# Designing a nanobody against a DUF2007 domain

An isoleucine on a strand of the target lies at the centre of this site, where the starting nanobody's CDR3 loop gathers around it. The target is a DUF2007 domain-containing protein from a Chitinophagaceae bacterium.

Target sequence: MDTHHSGETAEVAGIFNDTVEAGVAQNKLAEAGIESFVHDENVLGMNPLGGVKLKVFSKDLALAKKILQEEK

Starting nanobody: QVQLQESGGGLVMTGGSLRLSCAVSGRTVSDLIVAWFRQAPGKEREFVSGMLAGSGTTYSADSVKDRFTISRDKTKNTVYLQMNSLKPEDTAVYYCAATTIYLSPGYTAAEDFQYWGQGTQVTVSS

Predicted structure:
Amino acid sequence: MDTHHSGETAEVAGIFNDTVEAGVAQNKLAEAGIESFVHDENVLGMNPLGGVKLKVFSKDLALAKKILQEEK
Amino acid sequence: QVQLQESGGGLVMTGGSLRLSCAVSGRTVSDLIVAWFRQAPGKEREFVSGMLAGSGTTYSADSVKDRFTISRDKTKNTVYLQMNSLKPEDTAVYYCAATTIYLSPGYTAAEDFQYWGQGTQVTVSS
Repeated sequence: MDTHHSGETAEVAGIFNDTVEAGVAQNKLAEAGIESFVHDENVLGMNPLGGVKLKVFSKDLALAKKILQEEK
Repeated sequence: QVQLQESGGGLVMTGGSLRLSCAVSGRTVSDLIVAWFRQAPGKEREFVSGMLAGSGTTYSADSVKDRFTISRDKTKNTVYLQMNSLKPEDTAVYYCAATTIYLSPGYTAAEDFQYWGQGTQVTVSS
């Protein structure tokens, strides 16, 4: 039984200008043990005005936001 | 629940100055990314100036960066937009917007801001 996703939804923790910035942020979250997912609709032309979204499970959202806003 | 309340709009002559205020309640202003947008009649809402959470790094649209300055006062939990050298083309409803989601510097899409004020009218006459 897979219950490790108790938050159950992926929520946006940050929005970035490109996938390189999102990847750096994703690595930063991984260092804190936070699983994250990159969603880039711009690659498919579906949202050319939007950014690259980095999502986490809801249980990690508060900590993820805090980590992403820290300067490193 | 975050709430934003703009004030300071009005009628001003070309070349004049105004300072807009955005009072923030429900959350400490330094925990939010706060930005100003404006919408002139018949135009889409456009980004004016923004300030990042924490550090307070600012960024502004090229059309206003030499004339408008965004700032915040943590004691009053308020964000300001100082507008100098005003022109008739600056006439618009100005909106304060905020979000807790991290946004990279230079990110300007209005649709990703979570909280909005009611707007304050700025009219610049010749």

Nothing here is measured: the structures are computed, and each effect on binding reflects how a predictive model rates the interface. Numbering is sequential along each chain rather than by an antibody scheme. Changed residues belong to the binder, in CDR3 unless noted, and the residues they touch belong to the target.

## 1. S104N/Y107R

S104 pairs backbones with the target's I15, touches F16 and hydrogen-bonds to E21, while Y107 lies against I15, G50 and G51. Can asparagine and arginine take over?

The variant ranks worse than the starting design and has no reliable pose. Losing the serine's bond or the tyrosine's packing could each be responsible.

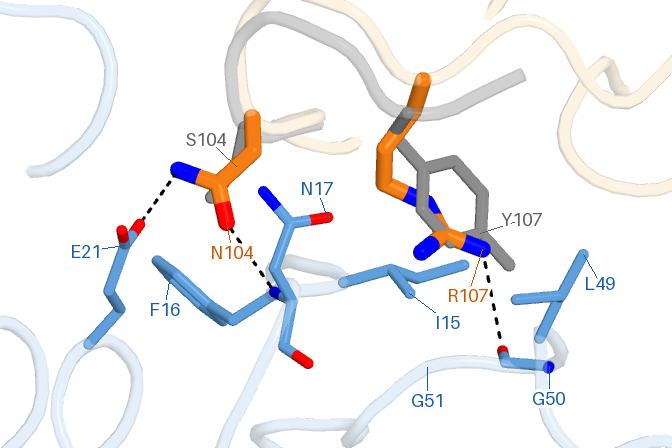
S104N/Y107R near I15, E21 and G51, with old side chains gray, new ones orange and target residues blue. These views use one predicted model apiece and draw its polar contacts as dashes; only those that persist from model to model count as bonds in the text.

## 2. Y102E/D112K

Y102 forms backbone hydrogen bonds with A13 and I15 and packs against F16, L68 and Q69. D112 rests on I15. What happens with a new charge at each position?

The pair is predicted to destabilize the complex greatly, and its placement is uncertain. Glutamate probably suits the greasy F16/L68 patch poorly, and lysine may be repelled by the target's K53.

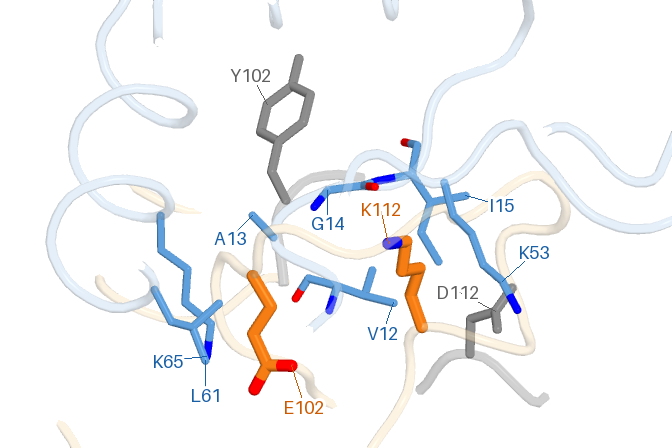
Y102E/D112K laid onto the earlier pose, near A13, I15 and K53.

## 3. I101N/Y102E

I101 packs against V12 and I15, next to Y102 on the F16/L68 patch. Can both positions turn polar?

By the score, this variant is far inferior. No dependable pose emerges, plausibly because two neighbouring hydrophobic contacts go at once.

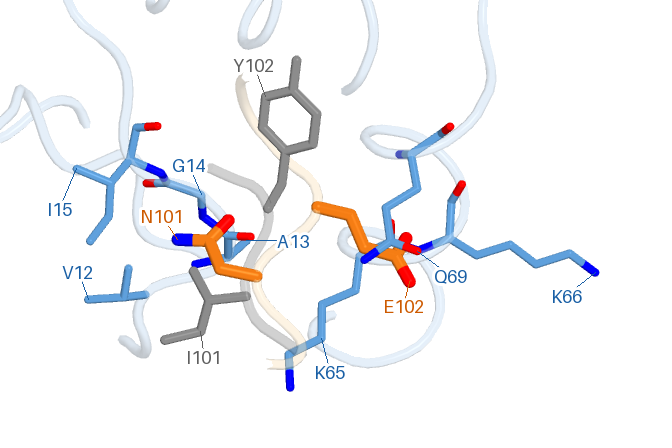
I101N/Y102E laid onto the earlier pose, near V12, I15 and Q69.

## 4. I101F/Y102V

What if the same two positions stay hydrophobic, with a ring replacing I101 on V12 and I15, and valine replacing Y102 on F16 and L68?

The variant ranks worse, and its binding mode is unresolved. Shape may matter as well as greasiness, since valine has much less reach than tyrosine.

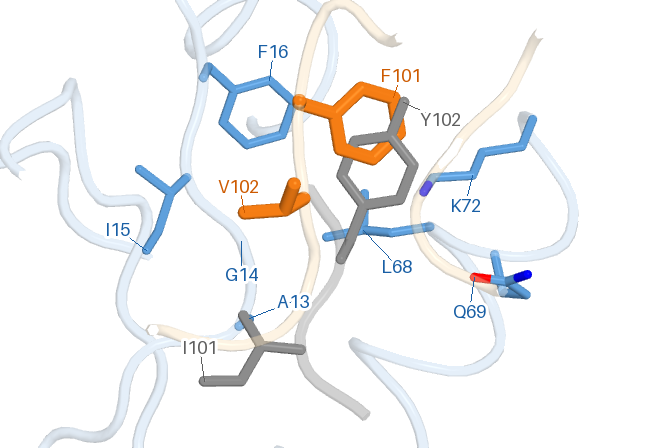
I101F/Y102V near I15, F16 and L68.

## 5. Y102F/S104K

Y102 keeps its ring against F16 and L68 but sheds its hydroxyl, while lysine replaces the S104 that bonds to E21. How does the pair fare?

It ranks far below the running best, with no trustworthy pose. Lysine is the more drastic change, and opposite charge alone need not reproduce a short hydrogen bond to E21.

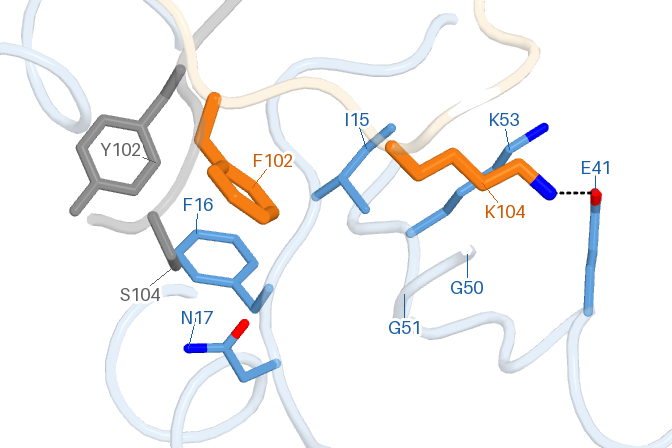
Y102F/S104K near I15, F16 and N17.

## 6. G106W/Y107H

G106 only grazes N17, and Y107 covers I15, G50 and G51. Does the loop accept tryptophan and histidine here?

Strong destabilization is predicted, and the model cannot place the binder confidently. The loop may need glycine's flexibility, or histidine may cover I15 less well.

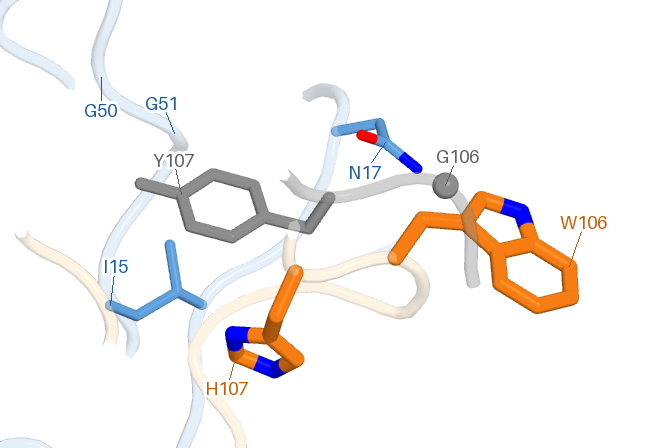
G106W/Y107H laid onto the earlier pose, near I15, N17 and G51.

## 7. Y102F/D112M

Y102, on the F16/L68 patch, again loses its hydroxyl. What follows when methionine also replaces D112 beside I15?

The result is inferior by the score, with the pose in doubt. Methionine could pack on isoleucine, but it removes a negative charge that may be useful near the target's K53.

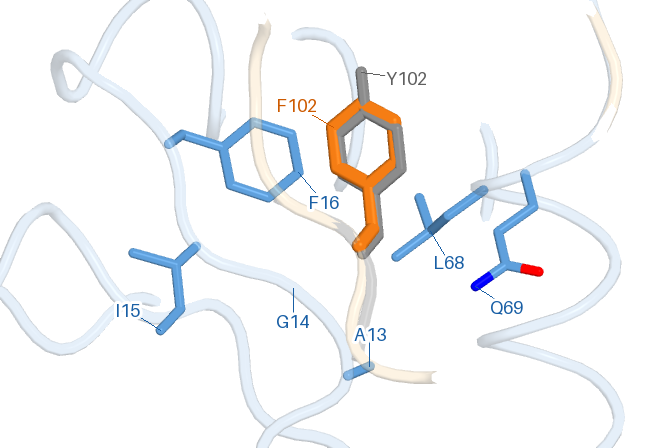
Y102F, from Y102F/D112M, near F16, L68 and Q69.

## 8. Y107L/E111L

Y107 packs on I15 and bonds to the G51 backbone, whereas E111 just brushes N47. Will two leucines serve?

This variant ranks far worse and lacks a settled pose. Leucine offers neither a flat ring nor a hydroxyl, though the lost charge at 111 could also count.

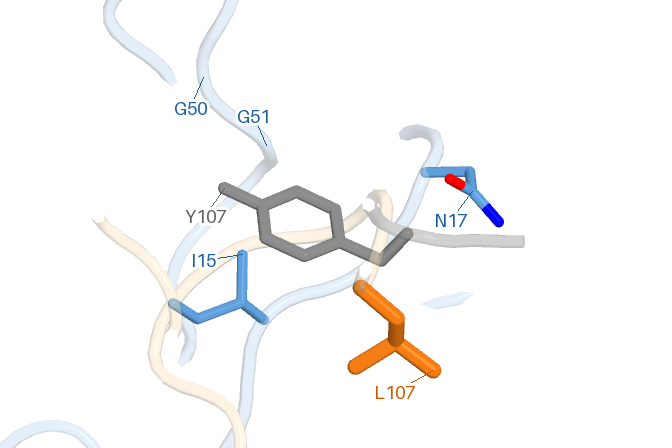
Y107L, from Y107L/E111L, laid onto the earlier pose near I15, G50 and G51.

## 9. T100D/Y102F

T100 packs against and hydrogen-bonds to K65, and its backbone bonds to Q69. Y102 touches F16, L68 and Q69. What do aspartate and phenylalanine make of this helix face?

The pair is predicted to stabilize the complex and becomes the running best. D100 forms a salt bridge with K65. F102 keeps the backbone bonds and the F16/L68 packing, though both positions lose their Q69 contacts. The salt bridge is a likely source of the gain, but neither change is tested alone.

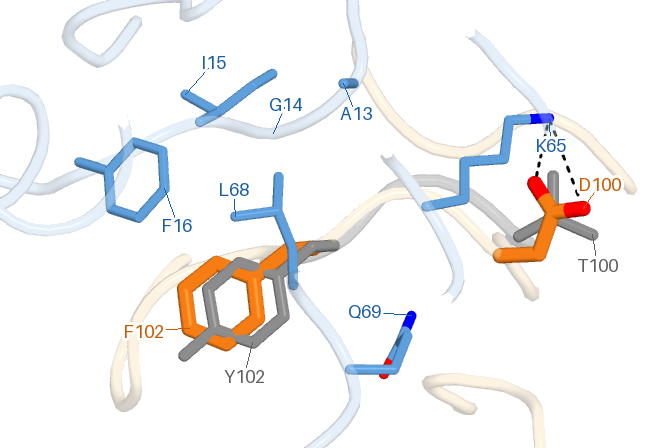
T100D/Y102F near F16, K65 and L68.

## 10. L103F/E111L

L103 leans on I15, and E111 lightly touches N47 and G50. Does more hydrophobic surface help here?

The variant ranks worse than the running best, with no convincing pose. A ring may crowd I15, but E111L now appears in two setbacks and could be the cause.

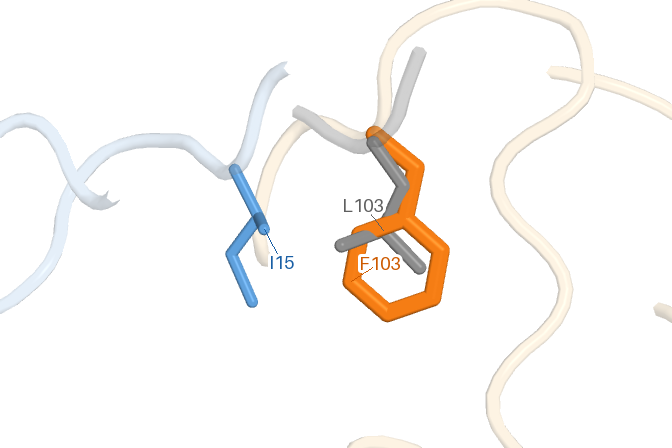
L103F, from L103F/E111L, beside I15.

## 11. D100F/Y107E

D100 pairs with K65, and Y107 lies over I15, G50 and G51. Can the acid and the aromatic ring trade places?

The score is far inferior and the pose uncertain. Phenylalanine cannot form a salt bridge, and glutamate is probably poor cover for I15.

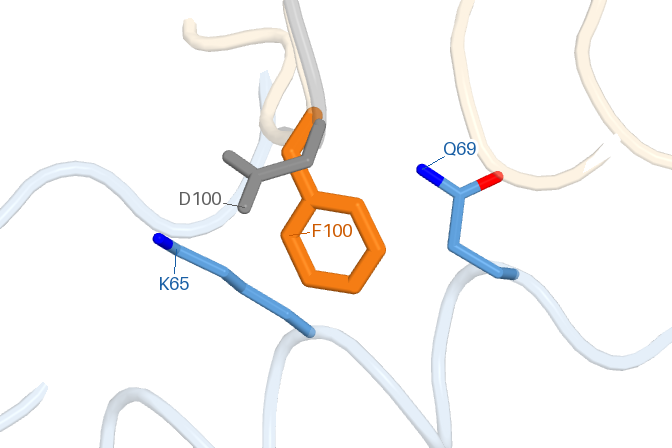
D100F, from D100F/Y107E, laid onto the earlier pose near K65 and Q69.

## 12. S104W/A109I

S104 bonds to E21 and the I15 backbone, while A109 skims L49. What do two bulkier side chains do?

The variant ranks about the same, so neither change is kept. W104 packs against I15, F16, N17 and G51, and I109 still only skims L49. The new packing may offset the loss of the serine's bonds and of Y107's contacts with G51.

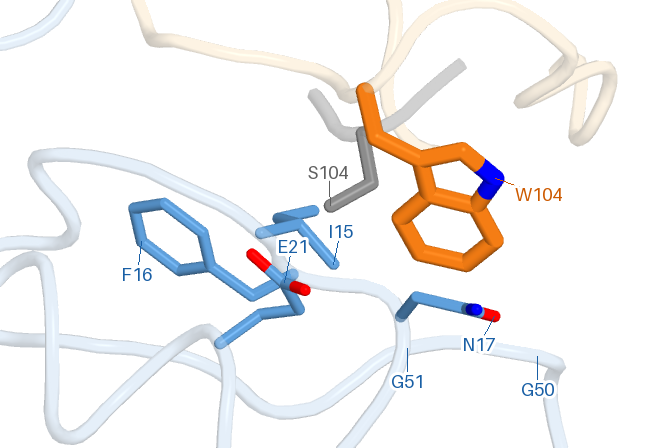
S104W, from S104W/A109I, near I15, F16, N17 and G51.

## 13. I33T/P105F

I33, in CDR1, has no steady target contact, and P105 bonds to N17 through its backbone. What comes of threonine and phenylalanine?

This variant ranks far better and takes over as the running best. F105 packs against I15, F16, N17 and G51. I101 gains contact with G14, while Y107 lets go of G51. The ring probably drives the gain by covering this surface while S104 keeps its bonds. T33 makes no steady contact, but an indirect effect remains possible.

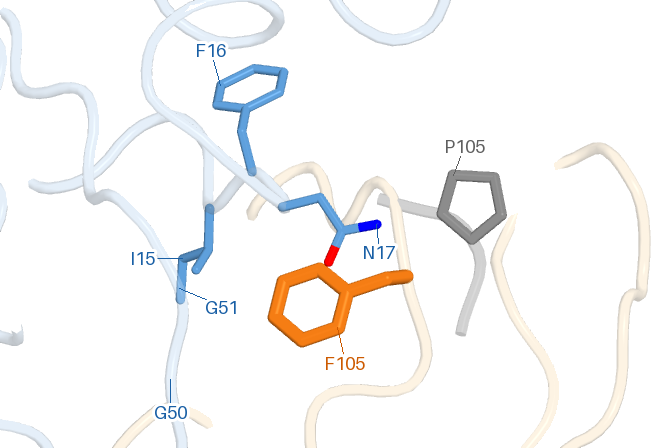
P105F, from I33T/P105F, near I15, F16, N17 and G51.

## 14. F102S/E111I

In the running best, F102 touches F16, L68 and Q69, and E111 grazes the target's K53. How do serine and isoleucine compare?

They are predicted to destabilize the complex severely, leaving no credible pose. Serine likely leaves the hydrophobic patch bare, and a charge near K53 is lost too.

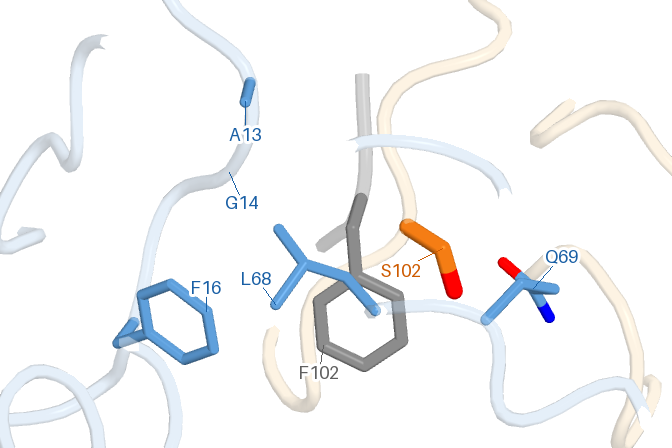
F102S, from F102S/E111I, laid onto the earlier pose near F16, L68 and Q69.

## 15. S104A/F105R

S104 now bonds to I15, E21 and the N17 backbone, while F105 covers I15, F16, N17 and G51. Can alanine and arginine stand in?

The variant ranks far worse. A104 keeps the I15 backbone pairing and F16 contact but loses the other bonds. R105 makes only a backbone bond to N17. The binder's A53 gains packing on Q69, apparently too little to replace the hydroxyl and the ring.

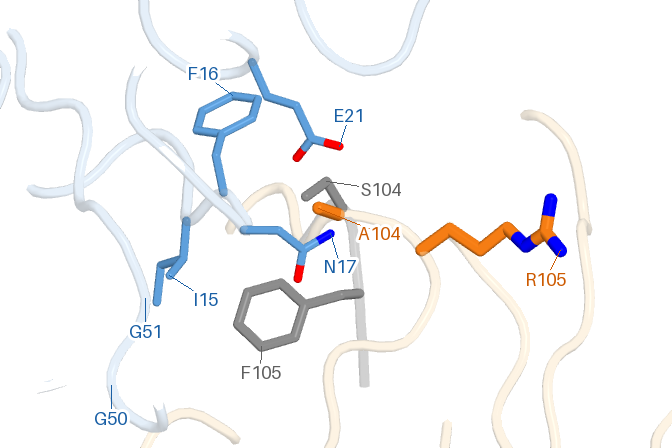
S104A/F105R near I15, F16, N17 and E21.

## 16. I101L/S104N

I101 fits against V12, G14 and I15, and S104 bonds to N17 and E21. What is the effect of two chemically similar replacements?

By the score the pair is far inferior, and its pose is unreliable. Leucine branches differently and asparagine puts its polar groups farther out, so either may spoil a close fit.

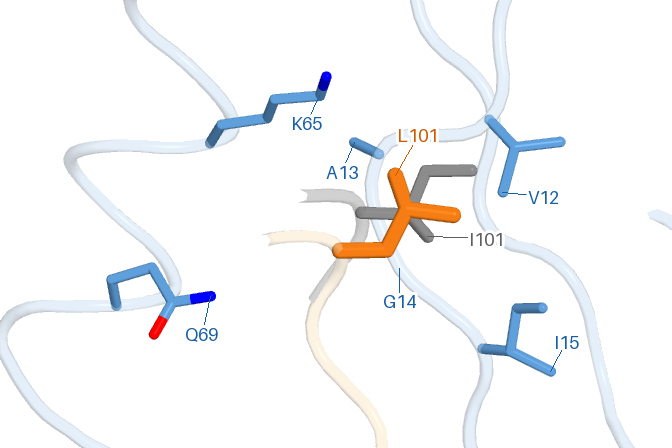
I101L, from I101L/S104N, near V12, G14 and I15.

## 17. A53Q/F102L

The binder's A53, in CDR2, bonds to Q69 through its backbone, and F102 packs on F16, L68 and Q69. How do glutamine and leucine do?

The variant ranks worse. Q53 makes only glancing contact with Q69. L102 retains the backbone bonds and the F16/L68 packing but no longer reaches Q69. The weaker hold on that helix may explain the drop.

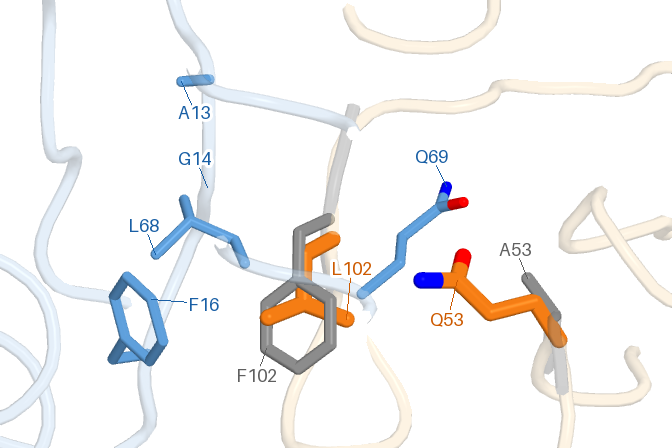
A53Q/F102L near F16, L68 and Q69.

## What does this target want?

The best design overall is variant 13, which carries I33T/T100D/Y102F/P105F. It ranks far better than the start, and its predicted interface is confident.

Final nanobody: QVQLQESGGGLVMTGGSLRLSCAVSGRTVSDLTVAWFRQAPGKEREFVSGMLAGSGTTYSADSVKDRFTISRDKTKNTVYLQMNSLKPEDTAVYYCAATDIFLSFGYTAAEDFQYWGQGTQVTVSS

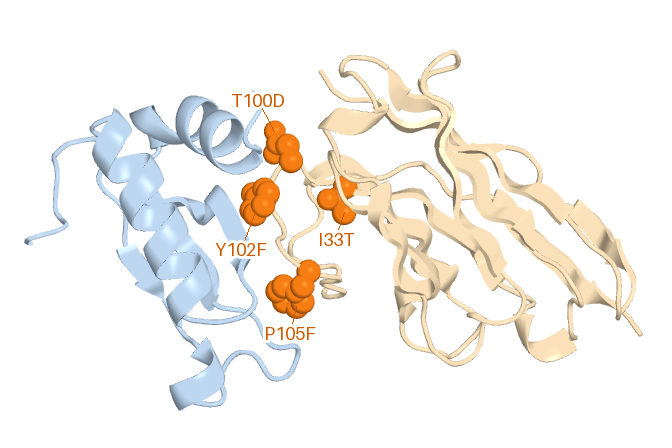
The final complex, with the target pale blue, the binder pale orange and side chains that differ from the start as orange spheres.

The predictions favor a CDR3 that pairs with the target's backbone at A13 and I15 through binder positions 102 and 104. Around I15 they favor nonpolar cover from I101, L103 and Y107. They also favor an aromatic ring at 102 against F16 and L68, and another at 105 over I15, F16, N17 and G51.

Among polar contacts, they favor D100 opposite K65, D112 in a salt bridge with K53, and serine at 104 bonding to N17 and E21. Tryptophan at 104 roughly breaks even in its one test, before F105 is present.

Because all changes come in pairs, single-position lessons remain inferences. The predictions argue against small or charged side chains in place of the rings, against removing the acids at 100, 111 and 112, and against assuming that similar residues are interchangeable along this strand.